# Substitutions in a minibinder against ribosomal protein uS11

The target, small ribosomal subunit protein uS11 from Candidatus Chisholmbacteria: MAEKVKTETKSVKKSVQNVTKGKMFITATFNNTIATFTDLEGNAICWSSTGRVGFSGSKKSTPYAATQAISKVIEESKMRGARELEVYIKGPGPGRDAALRVLRASGMKISLIADVTPIPHNGARPRKKKHNR

The starting design, an 82-residue minibinder: PPPTKKEKKKALIFLLLKILKRLKKVLDDPKVDAFIRKNFGEPAKEFVDFLRDMIEHFALIMLVNYGNEEFLEKVEEEMKQQ

Here is the predicted structure of the unmutated complex.
Amino acid sequence: MAEKVKTETKSVKKSVQNVTKGKMFITATFNNTIATFTDLEGNAICWSSTGRVGFSGSKKSTPYAATQAISKVIEESKMRGARELEVYIKGPGPGRDAALRVLRASGMKISLIADVTPIPHNGARPRKKKHNR
Amino acid sequence: PPPTKKEKKKALIFLLLKILKRLKKVLDDPKVDAFIRKNFGEPAKEFVDFLRDMIEHFALIMLVNYGNEEFLEKVEEEMKQQ
Repeated sequence: MAEKVKTETKSVKKSVQNVTKGKMFITATFNNTIATFTDLEGNAICWSSTGRVGFSGSKKSTPYAATQAISKVIEESKMRGARELEVYIKGPGPGRDAALRVLRASGMKISLIADVTPIPHNGARPRKKKHNR
Repeated sequence: PPPTKKEKKKALIFLLLKILKRLKKVLDDPKVDAFIRKNFGEPAKEFVDFLRDMIEHFALIMLVNYGNEEFLEKVEEEMKQQ
């Protein structure tokens, strides 16, 4: 209790040099789960994978390993001020559901979840304003 | 007229994606997995598996941030003219 932990010198407006919103890219294959946090312009800020958090071999393809990798990226994004994410996820691996569970439990606001799958060329088209929402 | 810096960057990204897609196609061959494991061992195979997945991950990031309809059409046309 005798602490002069006045690390909260507020007196200034919050440092908003960056919007607290960024993008989270997740690739979940049968071998690995890889996640990258970027700003809204797509500049990578931090990343991790099931191998990078210490798993090897077949253990890299487990939901548990994916949970660890995604949690690490979420934690690092929060340390950089992130509060809201647009999520882009690809792949059918076991890390897919694990990533969604971790994101839901993280307290981050998820404004978008998109499965980025190649669009078939036949039949279902065209779309002239897909980028215009 | 010579291309702008933006056009050069997009061309490099397009070339990179084309190279990565061809490399991924080779790496996806199941015989490559067996060959790597037999001749270079399991750690090398694990590295190749990661490289394969990292290619997909990088492509996802680039597609979302630099892909638009015009860029994707250029990629498709270039692939058809090989």

All structures and binding outcomes described here were computed, not measured.

The binder laid its third helix across the target's strands and neighbouring loops. In the middle, binder His57 hydrogen-bonded to target Thr27 and Thr36, while binder Leu60, Ile61 and Val64 gathered around target Phe25. Polar contacts surrounded this centre. Binder Glu46 and Glu56 formed salt bridges with target Lys60 and Lys90, respectively. Binder Asp53 hydrogen-bonded to target Thr29 and Asn32, and binder Asn65 to target Lys23.

## 1. E69L

Predicted affinity after E69L was maintained relative to the starting design. Binder position 69, in helix 4, made no stable contact with the target as either glutamate or leucine, so the new hydrophobic side chain had no partner there. The substitution was not kept.

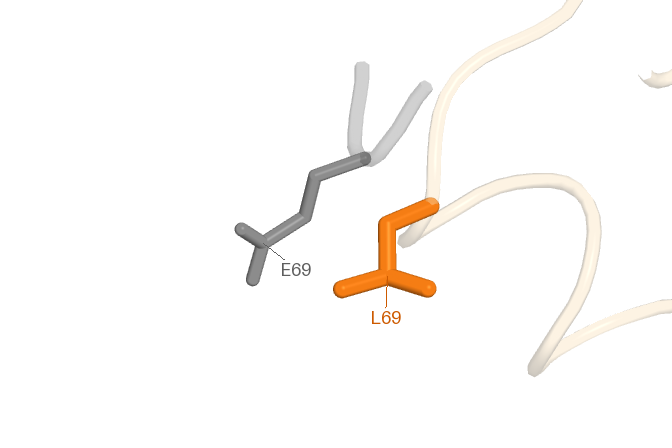
E69L, with the old binder overlaid on the new pose, the old side chain gray and the new one orange; target residues, blue in other close-ups, are too distant to appear. Here and below, any dashes link polar atoms that lie close in one sampled model; a bond that most other predictions lack is treated as absent in the text.

## 2. D53H and N65Y

The binder bearing D53H and N65Y was predicted to stick far worse than the starting design. No reliable pose emerged, so its contacts were unknown. A bulkier histidine may have disrupted Asp53's hydrogen bonds to target Thr29 and Asn32, but Asn65, which bonded to target Lys23, changed too. Both substitutions were dropped.

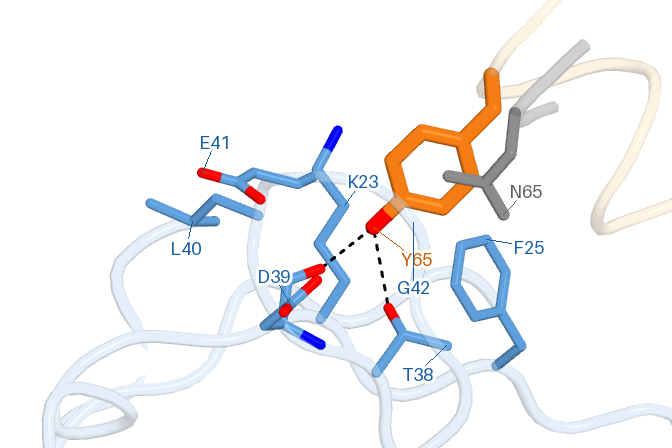
N65Y among target Lys23, Phe25 and Thr38 through Gly42.

## 3. A11I and E73R

Set against the starting design, the mutant with A11I and E73R was indistinguishable in computed binding. Neither binder position, in helices 1 and 4, engaged the target before or after. Binder Asp53 stopped packing against target Asn32, at no apparent cost. Neither substitution was retained.

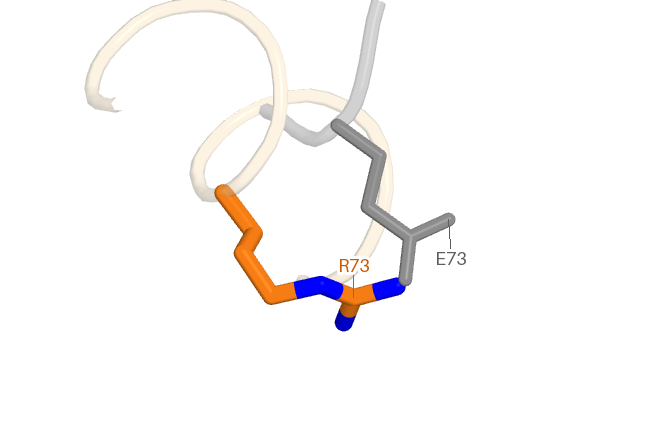
E73R, with the old binder overlaid on the new pose and no target residue near enough to draw.

## 4. L63F and N65Q

L63F and N65Q were predicted to leave binding about unchanged from the starting design. Binder Phe63 rested against target Val116, which leucine had only grazed. Binder Gln65 preserved the hydrogen bond to target Lys23 and the contact with Gly42, and also bonded to the backbone of Glu41. Such a bond may do little more than replace one to water. The pair was not kept.

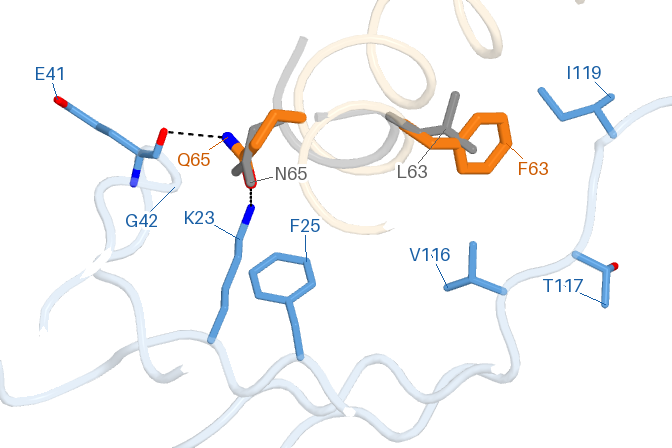
N65Q and L63F with target residues including Lys23, Glu41, Gly42 and Val116.

## 5. P3L and D49N

Carrying P3L and D49N, the binder was expected to bind no differently from the starting design, which stayed in place. Binder position 3, in a loop, had no lasting target contact in either form. Binder Asn49 lay against target Asn31 as the similarly shaped aspartate had, suggesting that this contact did not need a charge.

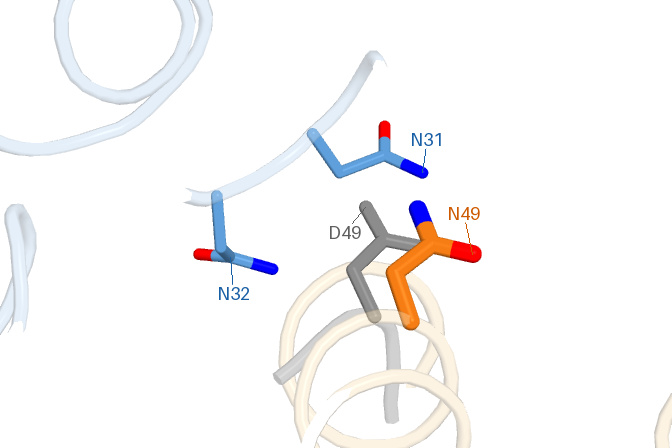
D49N beside target Asn31 and Asn32.

## 6. D49N and N65F

Following D49N and N65F, modelled affinity held at the starting level. Binder Asn49 again met target Asn31. Binder Phe65 gave up asparagine's hydrogen bond to target Lys23 and spread its ring over Lys23, Phe25, Thr38, Leu40, Glu41 and Gly42. Broader packing may have offset the lost bond. This mutant was set aside.

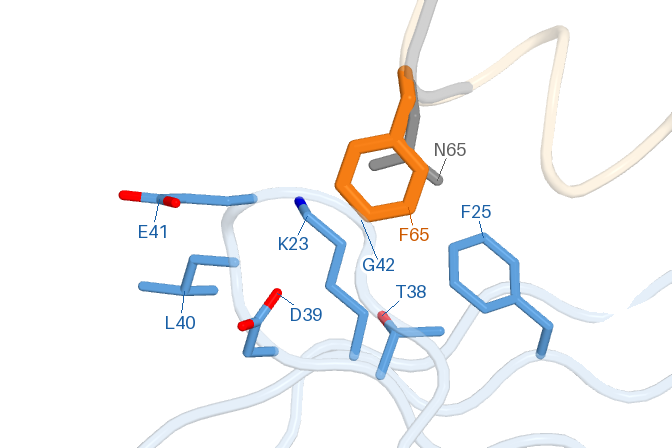
N65F with target Lys23, Phe25 and Thr38 through Gly42.

## 7. V64I

The binder bearing V64I was predicted to hold the target about as well as the starting design. Isoleucine, one carbon larger, touched the same target rings as valine, Phe25 and Tyr88. That aromatic patch seemed to accept the extra bulk without rewarding it, and valine stayed.

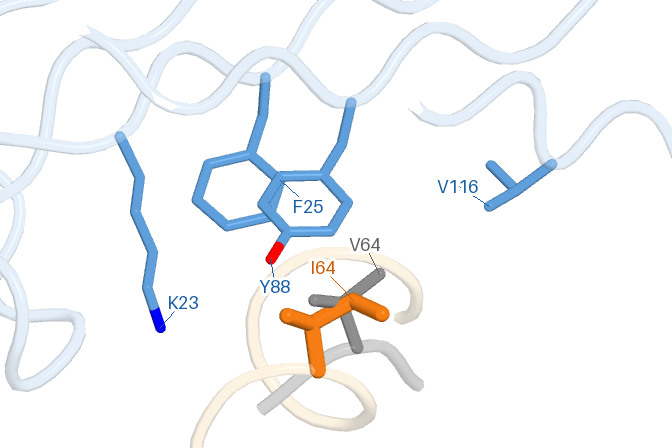
V64I near target Lys23, Phe25, Tyr88 and Val116.

## 8. L63K

Compared with the starting design, the L63K mutant showed equivalent computed binding. Binder Leu63 had only brushed target Val116, and lysine made no persistent contact. There was probably little to lose at this edge of the interface. The starting design remained the best design so far.

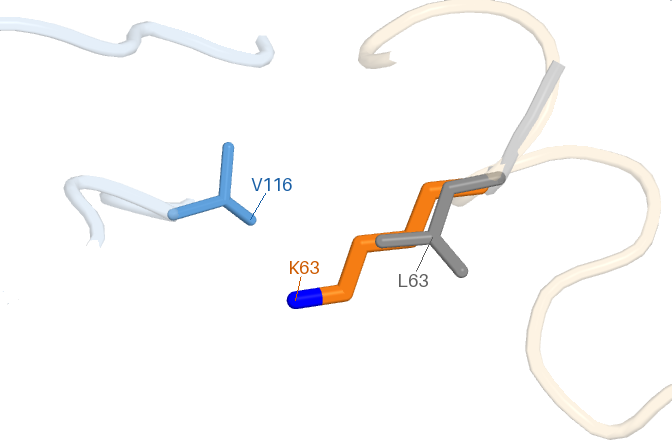
L63K next to target Val116.

## 9. H57F and L63M

Against the starting design, H57F and L63M were predicted to make a far poorer binder. The mutant could not be placed reliably on the target and was discarded. Binder His57 had nestled among target Phe25, Ile26, Thr27, Ile34, Ala35 and Thr36, hydrogen-bonding to both threonines. Phenylalanine has no ring nitrogens to make such bonds. That loss seemed a likelier cause than replacing Leu63, which hardly reached target Val116, although H57F was not tested alone.

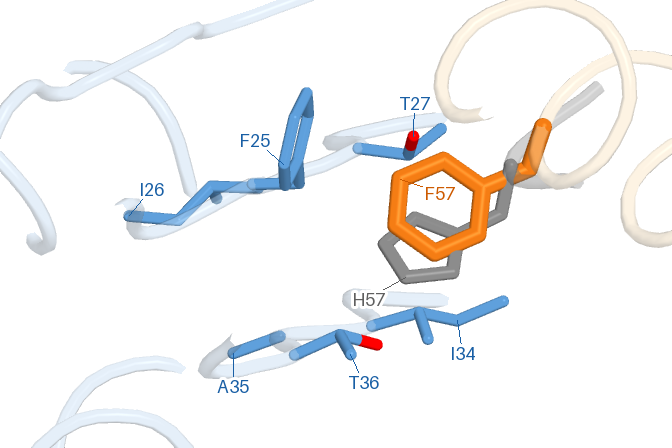
H57F amid target Phe25 through Thr27 and Ile34 through Thr36.

## 10. E56Y

With E56Y, the binder was expected to be weaker than the starting design. Binder Glu56 had formed a salt bridge with target Lys90, whereas tyrosine merely packed against that lysine. This single substitution suggested that a neutral ring could not make up for the complementary charge. Glutamate stayed.

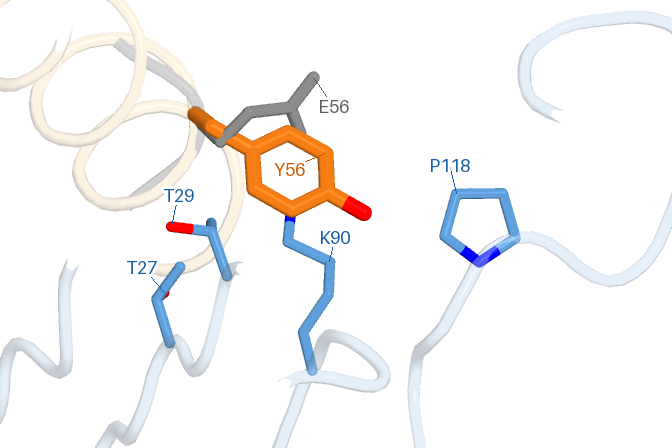
E56Y with target Thr27, Thr29, Lys90 and Pro118.

## 11. N65H and E69L

After N65H and E69L, predicted affinity remained about that of the starting design. Binder His65 traded the hydrogen bond to target Lys23 for packing against Lys23, Phe25 and Glu41, while still touching Gly42. Binder Leu69 again found no partner. The exchange appeared even, and neither substitution was adopted.

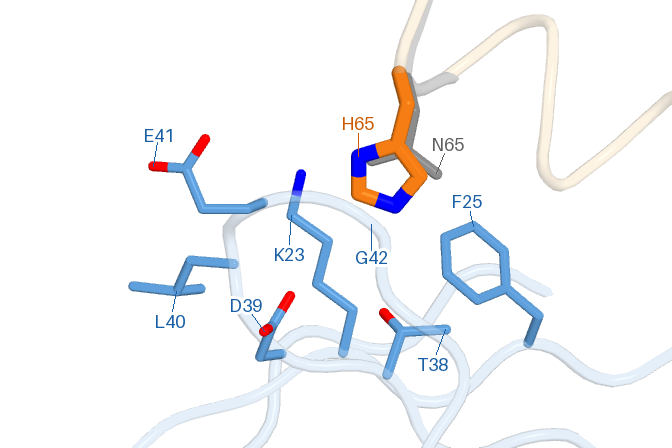
N65H beside target Lys23, Phe25 and Thr38 through Gly42.

## 12. K8R, L27M and E42M

The binder bearing K8R, L27M and E42M was predicted to stick better than the starting design. None of these binder positions had held a stable target contact, and Arg8 and Met27 still did not. Met42, in a loop, lightly touched target Lys60, and binder Glu46 now packed against that lysine, its salt-bridge partner. A snugger fit around Lys60 may have helped, but no one substitution could be credited. All three were carried forward.

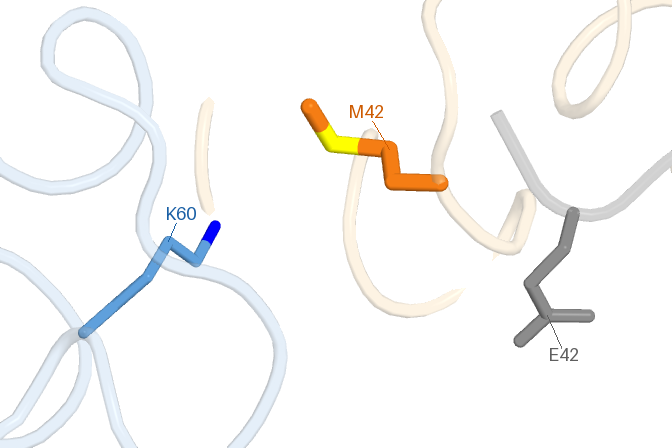
E42M near target Lys60, with the old binder overlaid on the new pose.

## 13. K6E and N65F

Set against mutant 12, the best design so far, the mutant adding K6E and N65F was superior in computed binding. Binder position 6 made no regular target contact either way. Binder Phe65 exchanged the hydrogen bond to target Lys23 for packing across Lys23, Phe25, Leu40, Glu41 and Gly42, and binder Val64 also reached Lys23.

The ring plausibly suited this partly nonpolar surface. Yet N65F had brought no gain in mutant 6, so the accompanying substitution or the new background may have mattered. Both substitutions were kept.

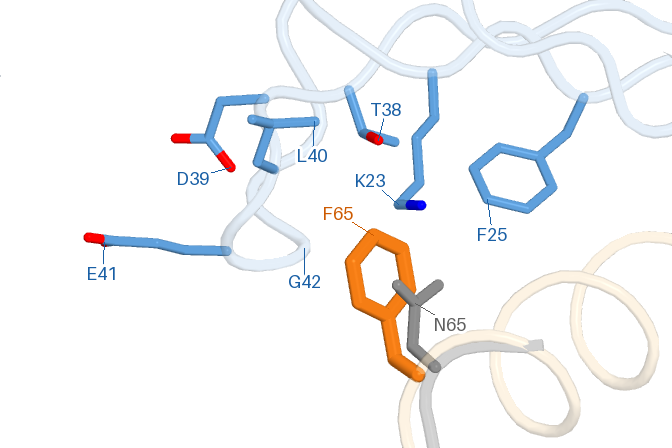
N65F against target Lys23, Phe25 and Thr38 through Gly42.

## 14. V64E and F65W

Relative to mutant 13, V64E and F65W were predicted to leave a much poorer binder. Binder Glu64 still lay against target Phe25 and Tyr88 but lost Lys23. Binder Trp65 held target Leu40, Glu41 and Gly42 but lost Lys23 and Phe25. A hydrogen bond from binder Lys5 to target Asn43 also disappeared. A charge pressed against aromatic rings, an oversized tryptophan, or both could have been responsible. The pair was dropped.

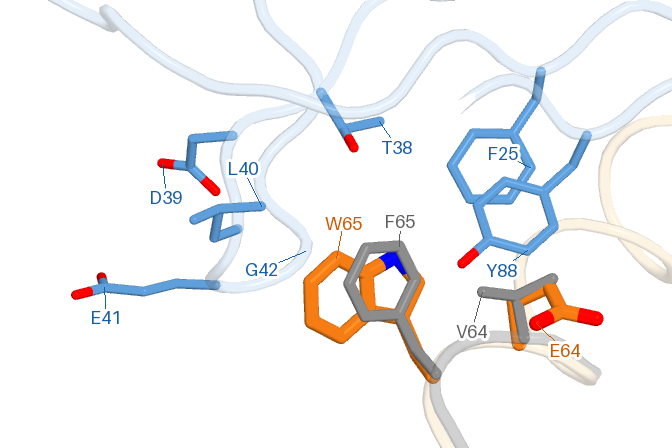
F65W and V64E with target Phe25, Tyr88 and Thr38 through Gly42.

## 15. K9L

Carrying K9L, the binder was expected to be stronger than mutant 13. Binder Lys9, in helix 1, had skimmed target Gly42, and leucine made no stable contact, so the benefit was probably indirect. Binder Lys5 gained a hydrogen bond to the backbone of target Glu41, and binder Leu60 reached target Tyr88. Binder Glu56 lost its packing against target Lys90 but kept the salt bridge. The helices may have settled a little differently. This became the best design so far.

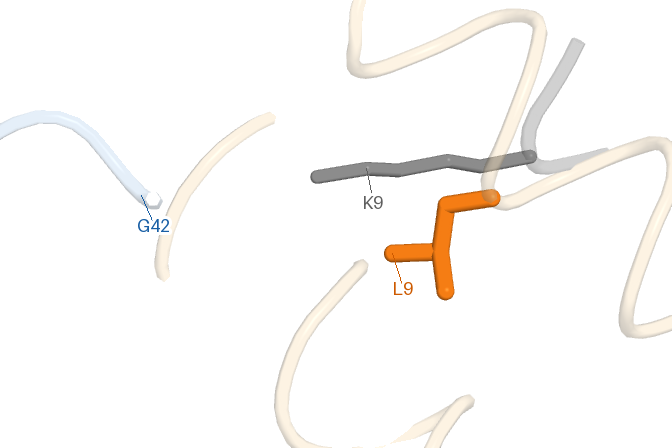
K9L near target Gly42.

## 16. K38E and D49N

Predicted affinity following K38E and D49N was maintained relative to mutant 15. The charge reversal at binder position 38, in helix 2, lay outside the interface, and binder position 49 touched target Asn31 in either form. Neither substitution was carried forward.

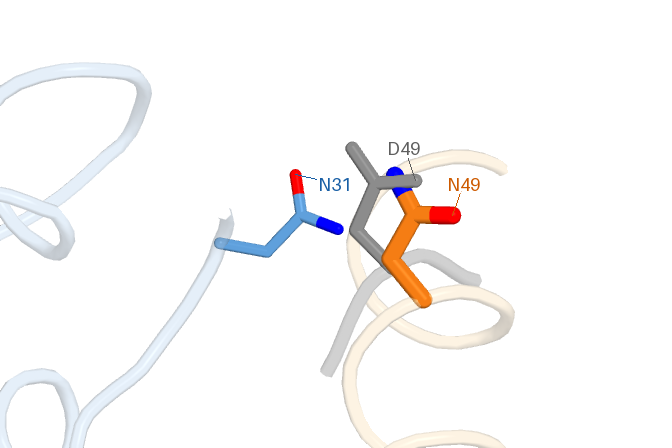
D49N beside target Asn31.

## 17. R22E and F58G

The binder bearing R22E and F58G was predicted to stick worse than mutant 15, and was dropped. Neither position engaged the target before or after, but other contacts shifted. Binder Lys5, Leu60 and Phe65 lost contacts with target Glu41, Tyr88 and Thr38, respectively. Binder Glu56 gained packing against target Thr27 and Lys90, and binder His57 against target Ile26. Glycine favors helices poorly and may have loosened helix 3, though the charge reversal could also have contributed.

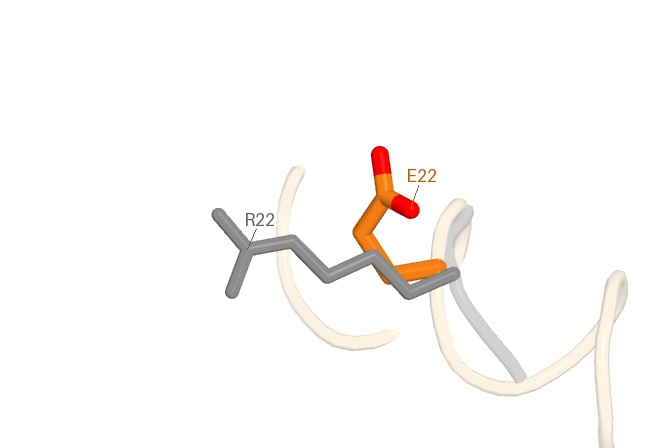
R22E, with no target residue near enough to draw.

## The best design and what the target wants

Mutant 15 was the best overall, with predicted binding far better than that of the starting design. It carried K6E, K8R, K9L, L27M, E42M and N65F.

Its sequence: PPPTKEERLKALIFLLLKILKRLKKVMDDPKVDAFIRKNFGMPAKEFVDFLRDMIEHFALIMLVFYGNEEFLEKVEEEMKQQ

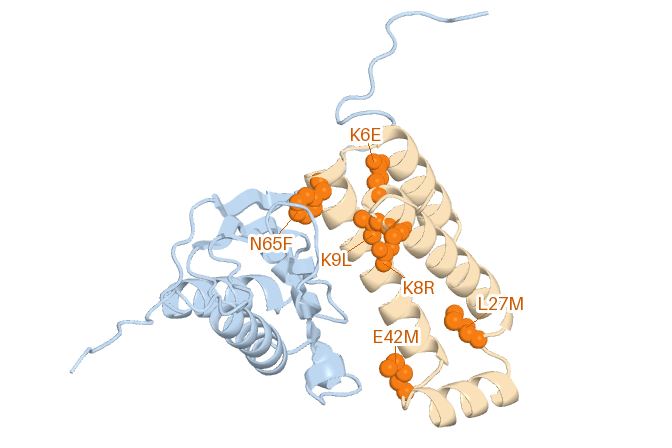
The final complex, with the target pale blue, the binder pale orange and side chains that differ from the start as orange spheres.

The predictions favored a helix that matched both the polar and the hydrophobic parts of the site. On the polar side, that meant histidine at binder position 57 for target Thr27 and Thr36, aspartate at 53 for Thr29 and Asn32, and glutamates at 46 and 56 for Lys60 and Lys90. Hydrophobic side chains at binder positions 54, 60, 61 and 64 covered target Ile34, Phe25, Tyr88 and Val116. Positions 46, 54, 60 and 61 were never varied, so their roles rested on modelled contacts alone.

At the target's Leu40 to Asn43 loop, the best design offered Phe65 for packing and Lys5 for hydrogen bonds. Binder positions 49, 63 and 65 tolerated alternatives, and extra contacts did not by themselves improve predicted binding. Leucine was favored over lysine at position 9 despite having no direct partner.

The predictions argued against trading the Glu56 salt bridge for an aromatic ring. Less certainly, because the substitutions came in pairs, they disfavored replacing His57 or Asp53, combining a charge at 64 with tryptophan at 65, and putting glycine into the binding helix.